# Reading a cupin surface, one substitution at a time

A tryptophan sits in a loop at the end of a beta strand, bordering a patch of hydrophobic and charged side chains. This is the site on our target, a cupin domain-containing protein from Paenibacillus, against which we compare variants of a 77-residue minibinder. All structures and binding outcomes here are computational predictions, with no laboratory measurement behind them.

Target sequence: MPKNRELRYPDGRTIICKAWGRDQDGEYLLVEHRMTQKGAINGPHWHPVLTERFMVEQGTIHFKVDGEVMAAGPGSIVSVWPRQVHQFWKDDDELLVMRQEIRPPGNHWHMFELIHKLETEGLMNRKGLPRNPLWLGAAWASMDGYIAGPPKFVQKVLLGGLGRLAKALGYKV

Starting binder: GPKKKVLKVVDDEGNKITLVALLLPNGEATVKVYENGVAVGIQNVKDSRKVLRLFERLKKRGRVESVEEAFQLIDAL

Each trial alters the baseline, meaning the best design so far.

## 1. What does p.Ala39Val do in the binder's fourth strand?

Computed binding goes down sharply. Binder Ala39 rests against target Met70 and shares a backbone hydrogen bond with target Ala71. With valine, no reliable complex is predicted, suggesting little room for a larger side chain.

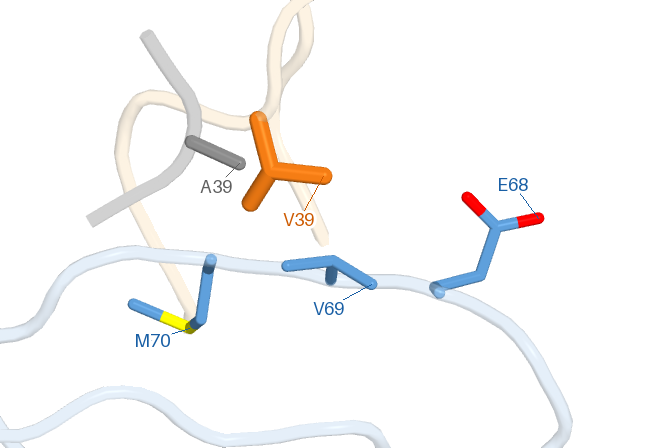
The p.Ala39Val substitution, with the old side chain in gray, the new one in orange, and target Glu68, Val69 and Met70 in blue. Each close-up shows one of several predicted models, with close polar atoms joined by dashes; some don't hold up in repeat predictions, and the text doesn't count them.

## 2. How does p.Asp75Ala fare in the second helix?

It is far inferior by the score. Binder Asp75 forms a salt bridge with target Arg53 and touches target Ile77, whereas the alanine variant has no dependable placement. Leaving the arginine without a polar partner may be the cost.

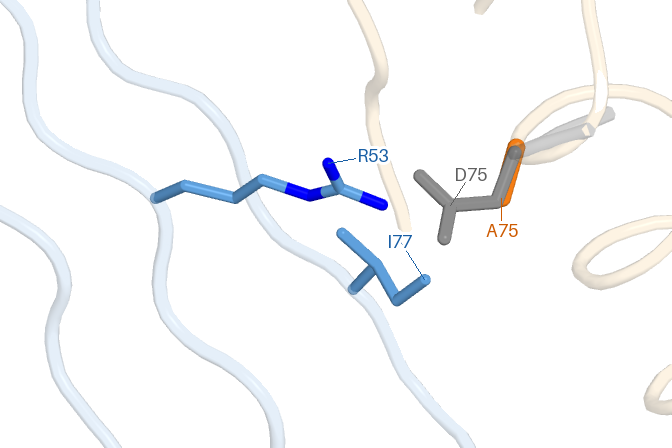
The p.Asp75Ala substitution with target Arg53 and Ile77.

## 3. What follows from p.Glu68Arg in the same helix?

The predicted effect is large and positive, and this becomes the baseline. Binder residue 68 still lies against target Gly75, but now adds a salt bridge to target Glu57. The charge reversal probably suits that acidic neighbor.

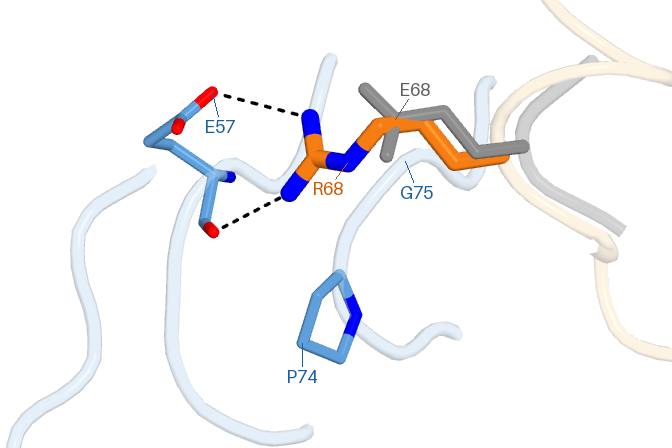
The p.Glu68Arg substitution with target Glu57, Pro74 and Gly75.

## 4. How does p.Ala39Glu compare?

It is far inferior to the baseline by the score. The binder can no longer be placed with confidence. Glutamate may be too bulky, or too polar, for the spot alanine fills beside target Met70.

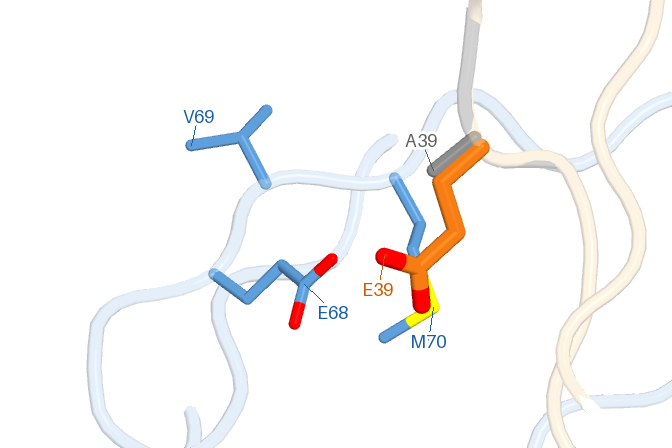
The p.Ala39Glu variant laid onto the baseline pose, with target Glu68, Val69 and Met70.

## 5. What do p.Gln43Arg and p.Asp75Thr do together?

Computed binding goes down steeply, and no convincing complex emerges. In the baseline, binder Gln43 (fourth strand) and Asp75 both touch target Ile77, with Asp75 also bridging to target Arg53. Adding a positive charge near that arginine while removing its partner could be unfavorable, but the two effects cannot be separated.

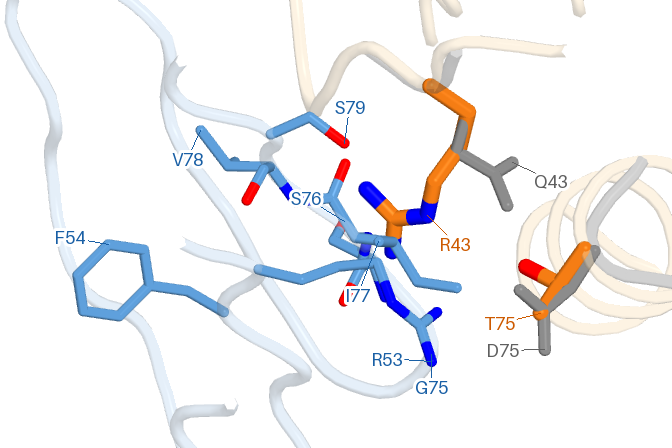
The p.Gln43Arg and p.Asp75Thr variant laid onto the baseline pose, with target Arg53, Ile77 and nearby residues.

## 6. What about p.Ala39Lys with p.Asn44Asp?

The pair has a strongly negative predicted effect. Binder Ala39 and Asn44, both in the fourth strand, originally touch target Met70 and Trp81, respectively; the variant's position is uncertain. Crowding at 39 would fit the earlier trials, though either substitution could be responsible.

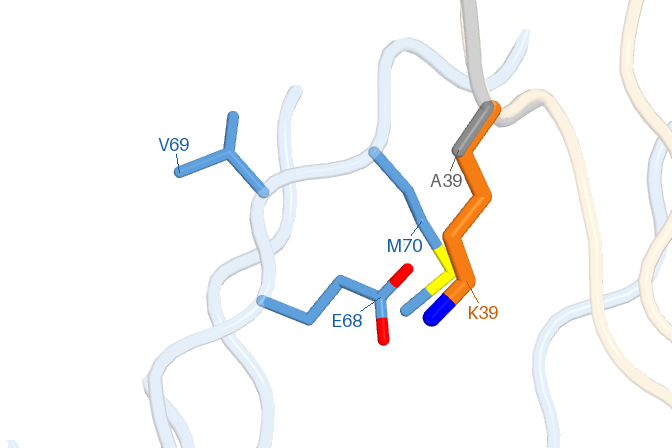
The p.Ala39Lys substitution laid onto the baseline pose, with target Glu68, Val69 and Met70.

## 7. What comes of p.Lys32Tyr plus p.Gly41Lys?

By the score, the result is far inferior, and it lacks a trustworthy pose. Binder Lys32, in the third strand, gives up a salt bridge to target Glu68. Binder Gly41, in the fourth, only grazes target Met70, Ile77 and Val78, yet a long lysine there might obstruct the strand's approach. This trial isolates neither change.

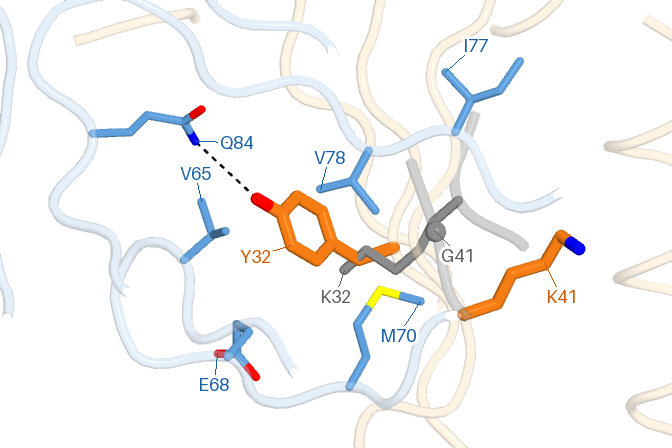
The p.Lys32Tyr and p.Gly41Lys substitutions with target Glu68, Met70, Ile77, Val78 and their neighbors.

## 8. How do p.Ile42Arg and p.Gln43Asp affect the fourth strand?

Computed binding goes up, and both join the baseline. Binder Arg42 keeps isoleucine's contact with target Met70 and its backbone pairing with target Ile77 and Ser79. It also reaches target Val78 and makes new hydrogen bonds to target Gln84 and the Ser79 backbone.

Binder Asp43 still touches target Ile77, adding a salt bridge to target Arg53 and a hydrogen bond to target Ser79. Elsewhere, binder Leu24 now meets target Trp81, and binder Tyr34 hydrogen bonds to target Glu68. The richer polar network plausibly helps, though neither substitution can take sole credit.

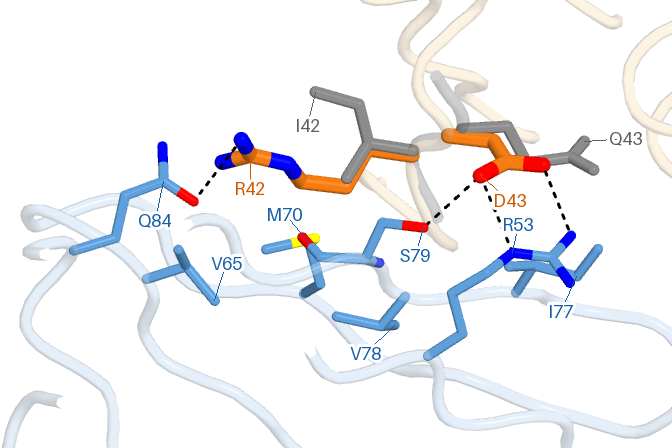
The p.Ile42Arg and p.Gln43Asp substitutions with target Arg53, Val65, Met70, Ile77, Val78, Ser79 and Gln84.

## 9. What does p.Val40Glu do in that strand?

Its predicted effect is strongly negative. Binder Val40 hydrogen bonds through its backbone to target Ser76, while the variant yields no reliable arrangement. Glutamate has the same backbone, so that contact does not explain the loss.

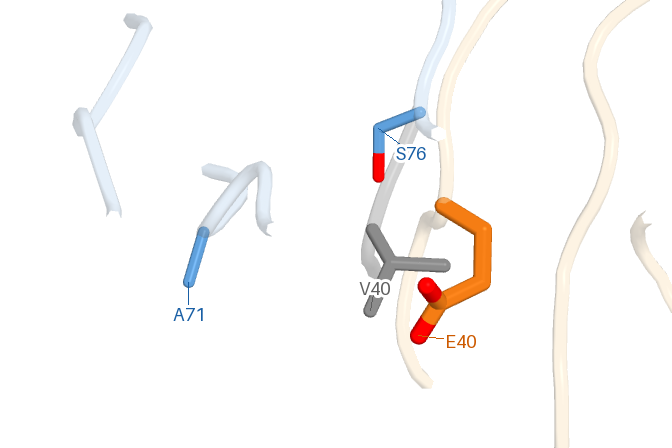
The p.Val40Glu substitution with target Ala71 and Ser76.

## 10. How does p.Leu24Tyr fare in the second strand?

It is superior by the score and is carried forward. Both side chains lie against target Trp81, but an aromatic ring may match the broad tryptophan surface better. The gain comes even though binder Arg42 loses its side-chain hydrogen bond to the target Ser79 backbone.

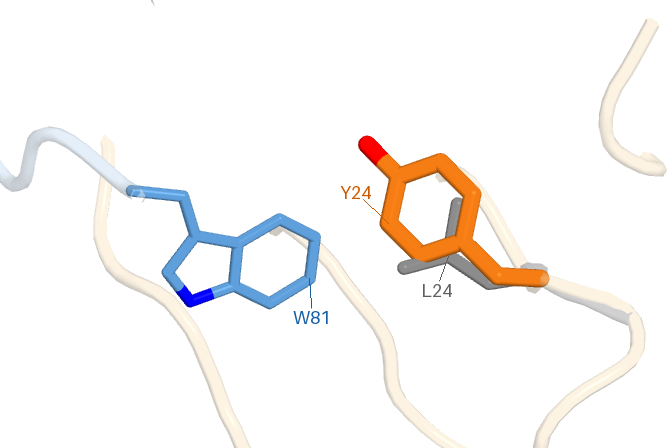
The p.Leu24Tyr substitution with target Trp81.

## 11. What happens with p.Lys46Met in a binder loop?

Computed binding goes down a long way. Binder Lys46 forms a salt bridge with target Asp25; with methionine, the prediction settles on no clear complex. The side chains are of similar length, which points to the missing charge.

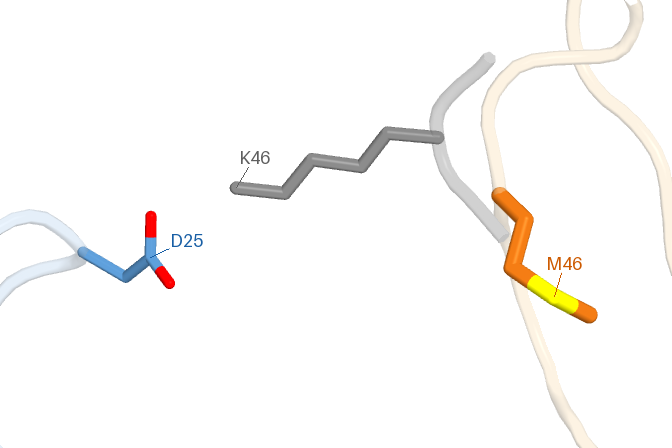
The p.Lys46Met variant laid onto the baseline pose, with target Asp25.

## 12. What do p.Lys8Thr and p.Glu28Pro bring?

The predicted effect is about neutral, so the baseline stays. Binder position 8, in the first strand, has no lasting target contact either way. In the third strand, proline loses the contact of binder Glu28 with target Trp81, while binder Arg42 regains its bond to the target Ser79 backbone. These changes may be minor or may cancel.

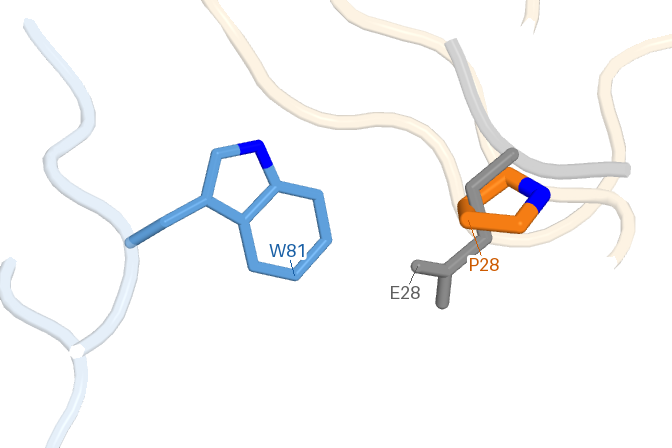
The p.Glu28Pro substitution with target Trp81.

## 13. How does p.Phe71His sit in the second helix?

It is inferior by the score. Histidine retains phenylalanine's contacts with target Ser76 and Ile77 and adds a hydrogen bond to the latter's backbone. Binder Arg42 recovers its bond to target Ser79, but binder Asn44 loses contact with that serine. A more hydrophobic ring may matter more here than extra hydrogen bonds.

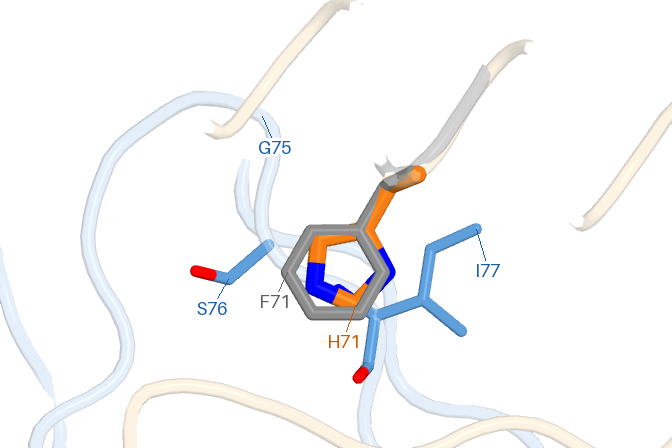
The p.Phe71His substitution with target Gly75, Ser76 and Ile77.

## 14. What does p.Lys32Tyr do alone?

Computed binding goes down. Tyrosine makes no consistent target contact, and target Glu68 loses both its salt bridge to binder Lys32 and its hydrogen bond to binder Tyr34. Added bonds from binder Arg42 to target Ser79 and Gln84 apparently fail to compensate. The decline is milder than in trial 7, hinting that p.Gly41Lys contributes there, although the baselines differ.

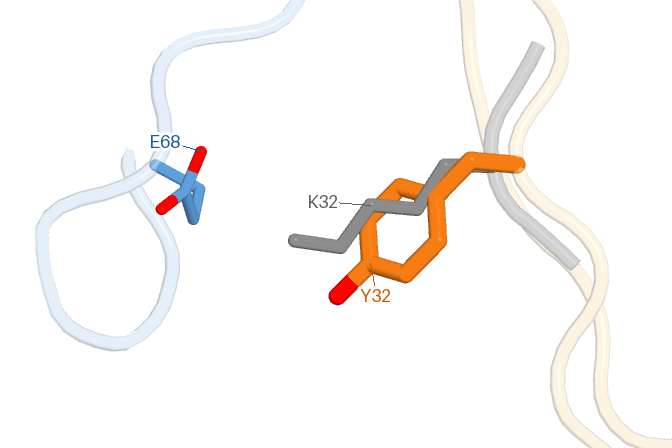
The p.Lys32Tyr substitution with target Glu68.

## 15. What is the effect of p.Asp75Asn?

Computed binding is essentially unchanged, and the baseline keeps aspartate. Asparagine still touches target Ile77 and replaces the salt bridge to target Arg53 with a hydrogen bond. Set beside the alanine result, this suggests that a polar partner matters more than a full charge.

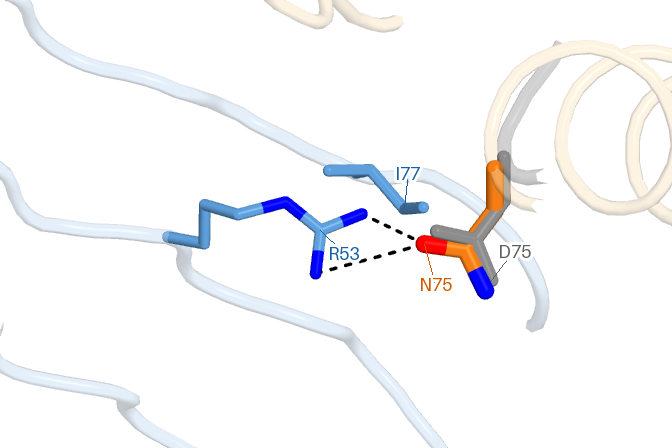
The p.Asp75Asn substitution with target Arg53 and Ile77.

## 16. How does p.Asn44Phe compare?

The predicted effect is large and negative. Binder Asn44 nestles against target Ser79 and Trp81, but the phenylalanine variant has no credible bound pose. Its ring may be too large for that space.

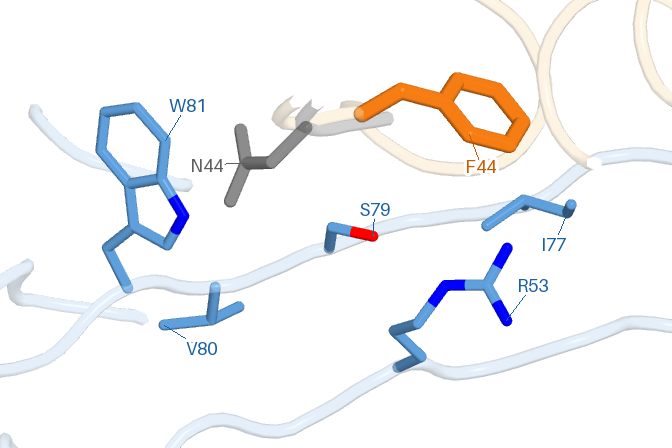
The p.Asn44Phe variant laid onto the baseline pose, with target Arg53, Ile77, Ser79, Val80 and Trp81.

## What the target wants

The best design overall comes from trial 10 and is far superior to the start by the score. It carries p.Leu24Tyr, p.Ile42Arg, p.Gln43Asp and p.Glu68Arg.

Final binder: GPKKKVLKVVDDEGNKITLVALLYPNGEATVKVYENGVAVGRDNVKDSRKVLRLFERLKKRGRVESVREAFQLIDAL

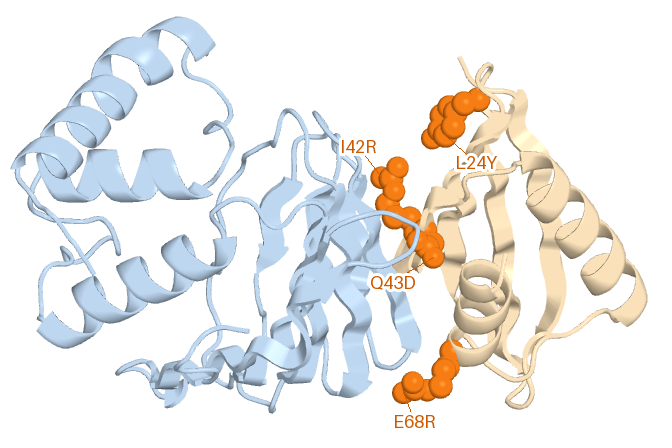
The final complex, with the target in pale blue, the binder in pale orange, and side chains that differ from the start as orange spheres.

The predictions favor a fourth strand whose backbone pairs with target Ala71, Ile77 and Ser79, surrounded by complementary charges. Binder Lys32, Lys46 and Arg68 meet target Glu68, Asp25 and Glu57, respectively. Binder Asp43, favored together with Arg42, faces target Arg53, as does binder position 75, where aspartate or asparagine serves. Aromatic rings are favored at binder 24, against target Trp81, and at binder 71, where phenylalanine is preferred to histidine against target Ile77.

The same predictions argue for keeping binder Ala39 small. They also discourage glutamate at binder 40, a bulky ring at 44, alanine at 75, and removing the positive charge at 32 or 46.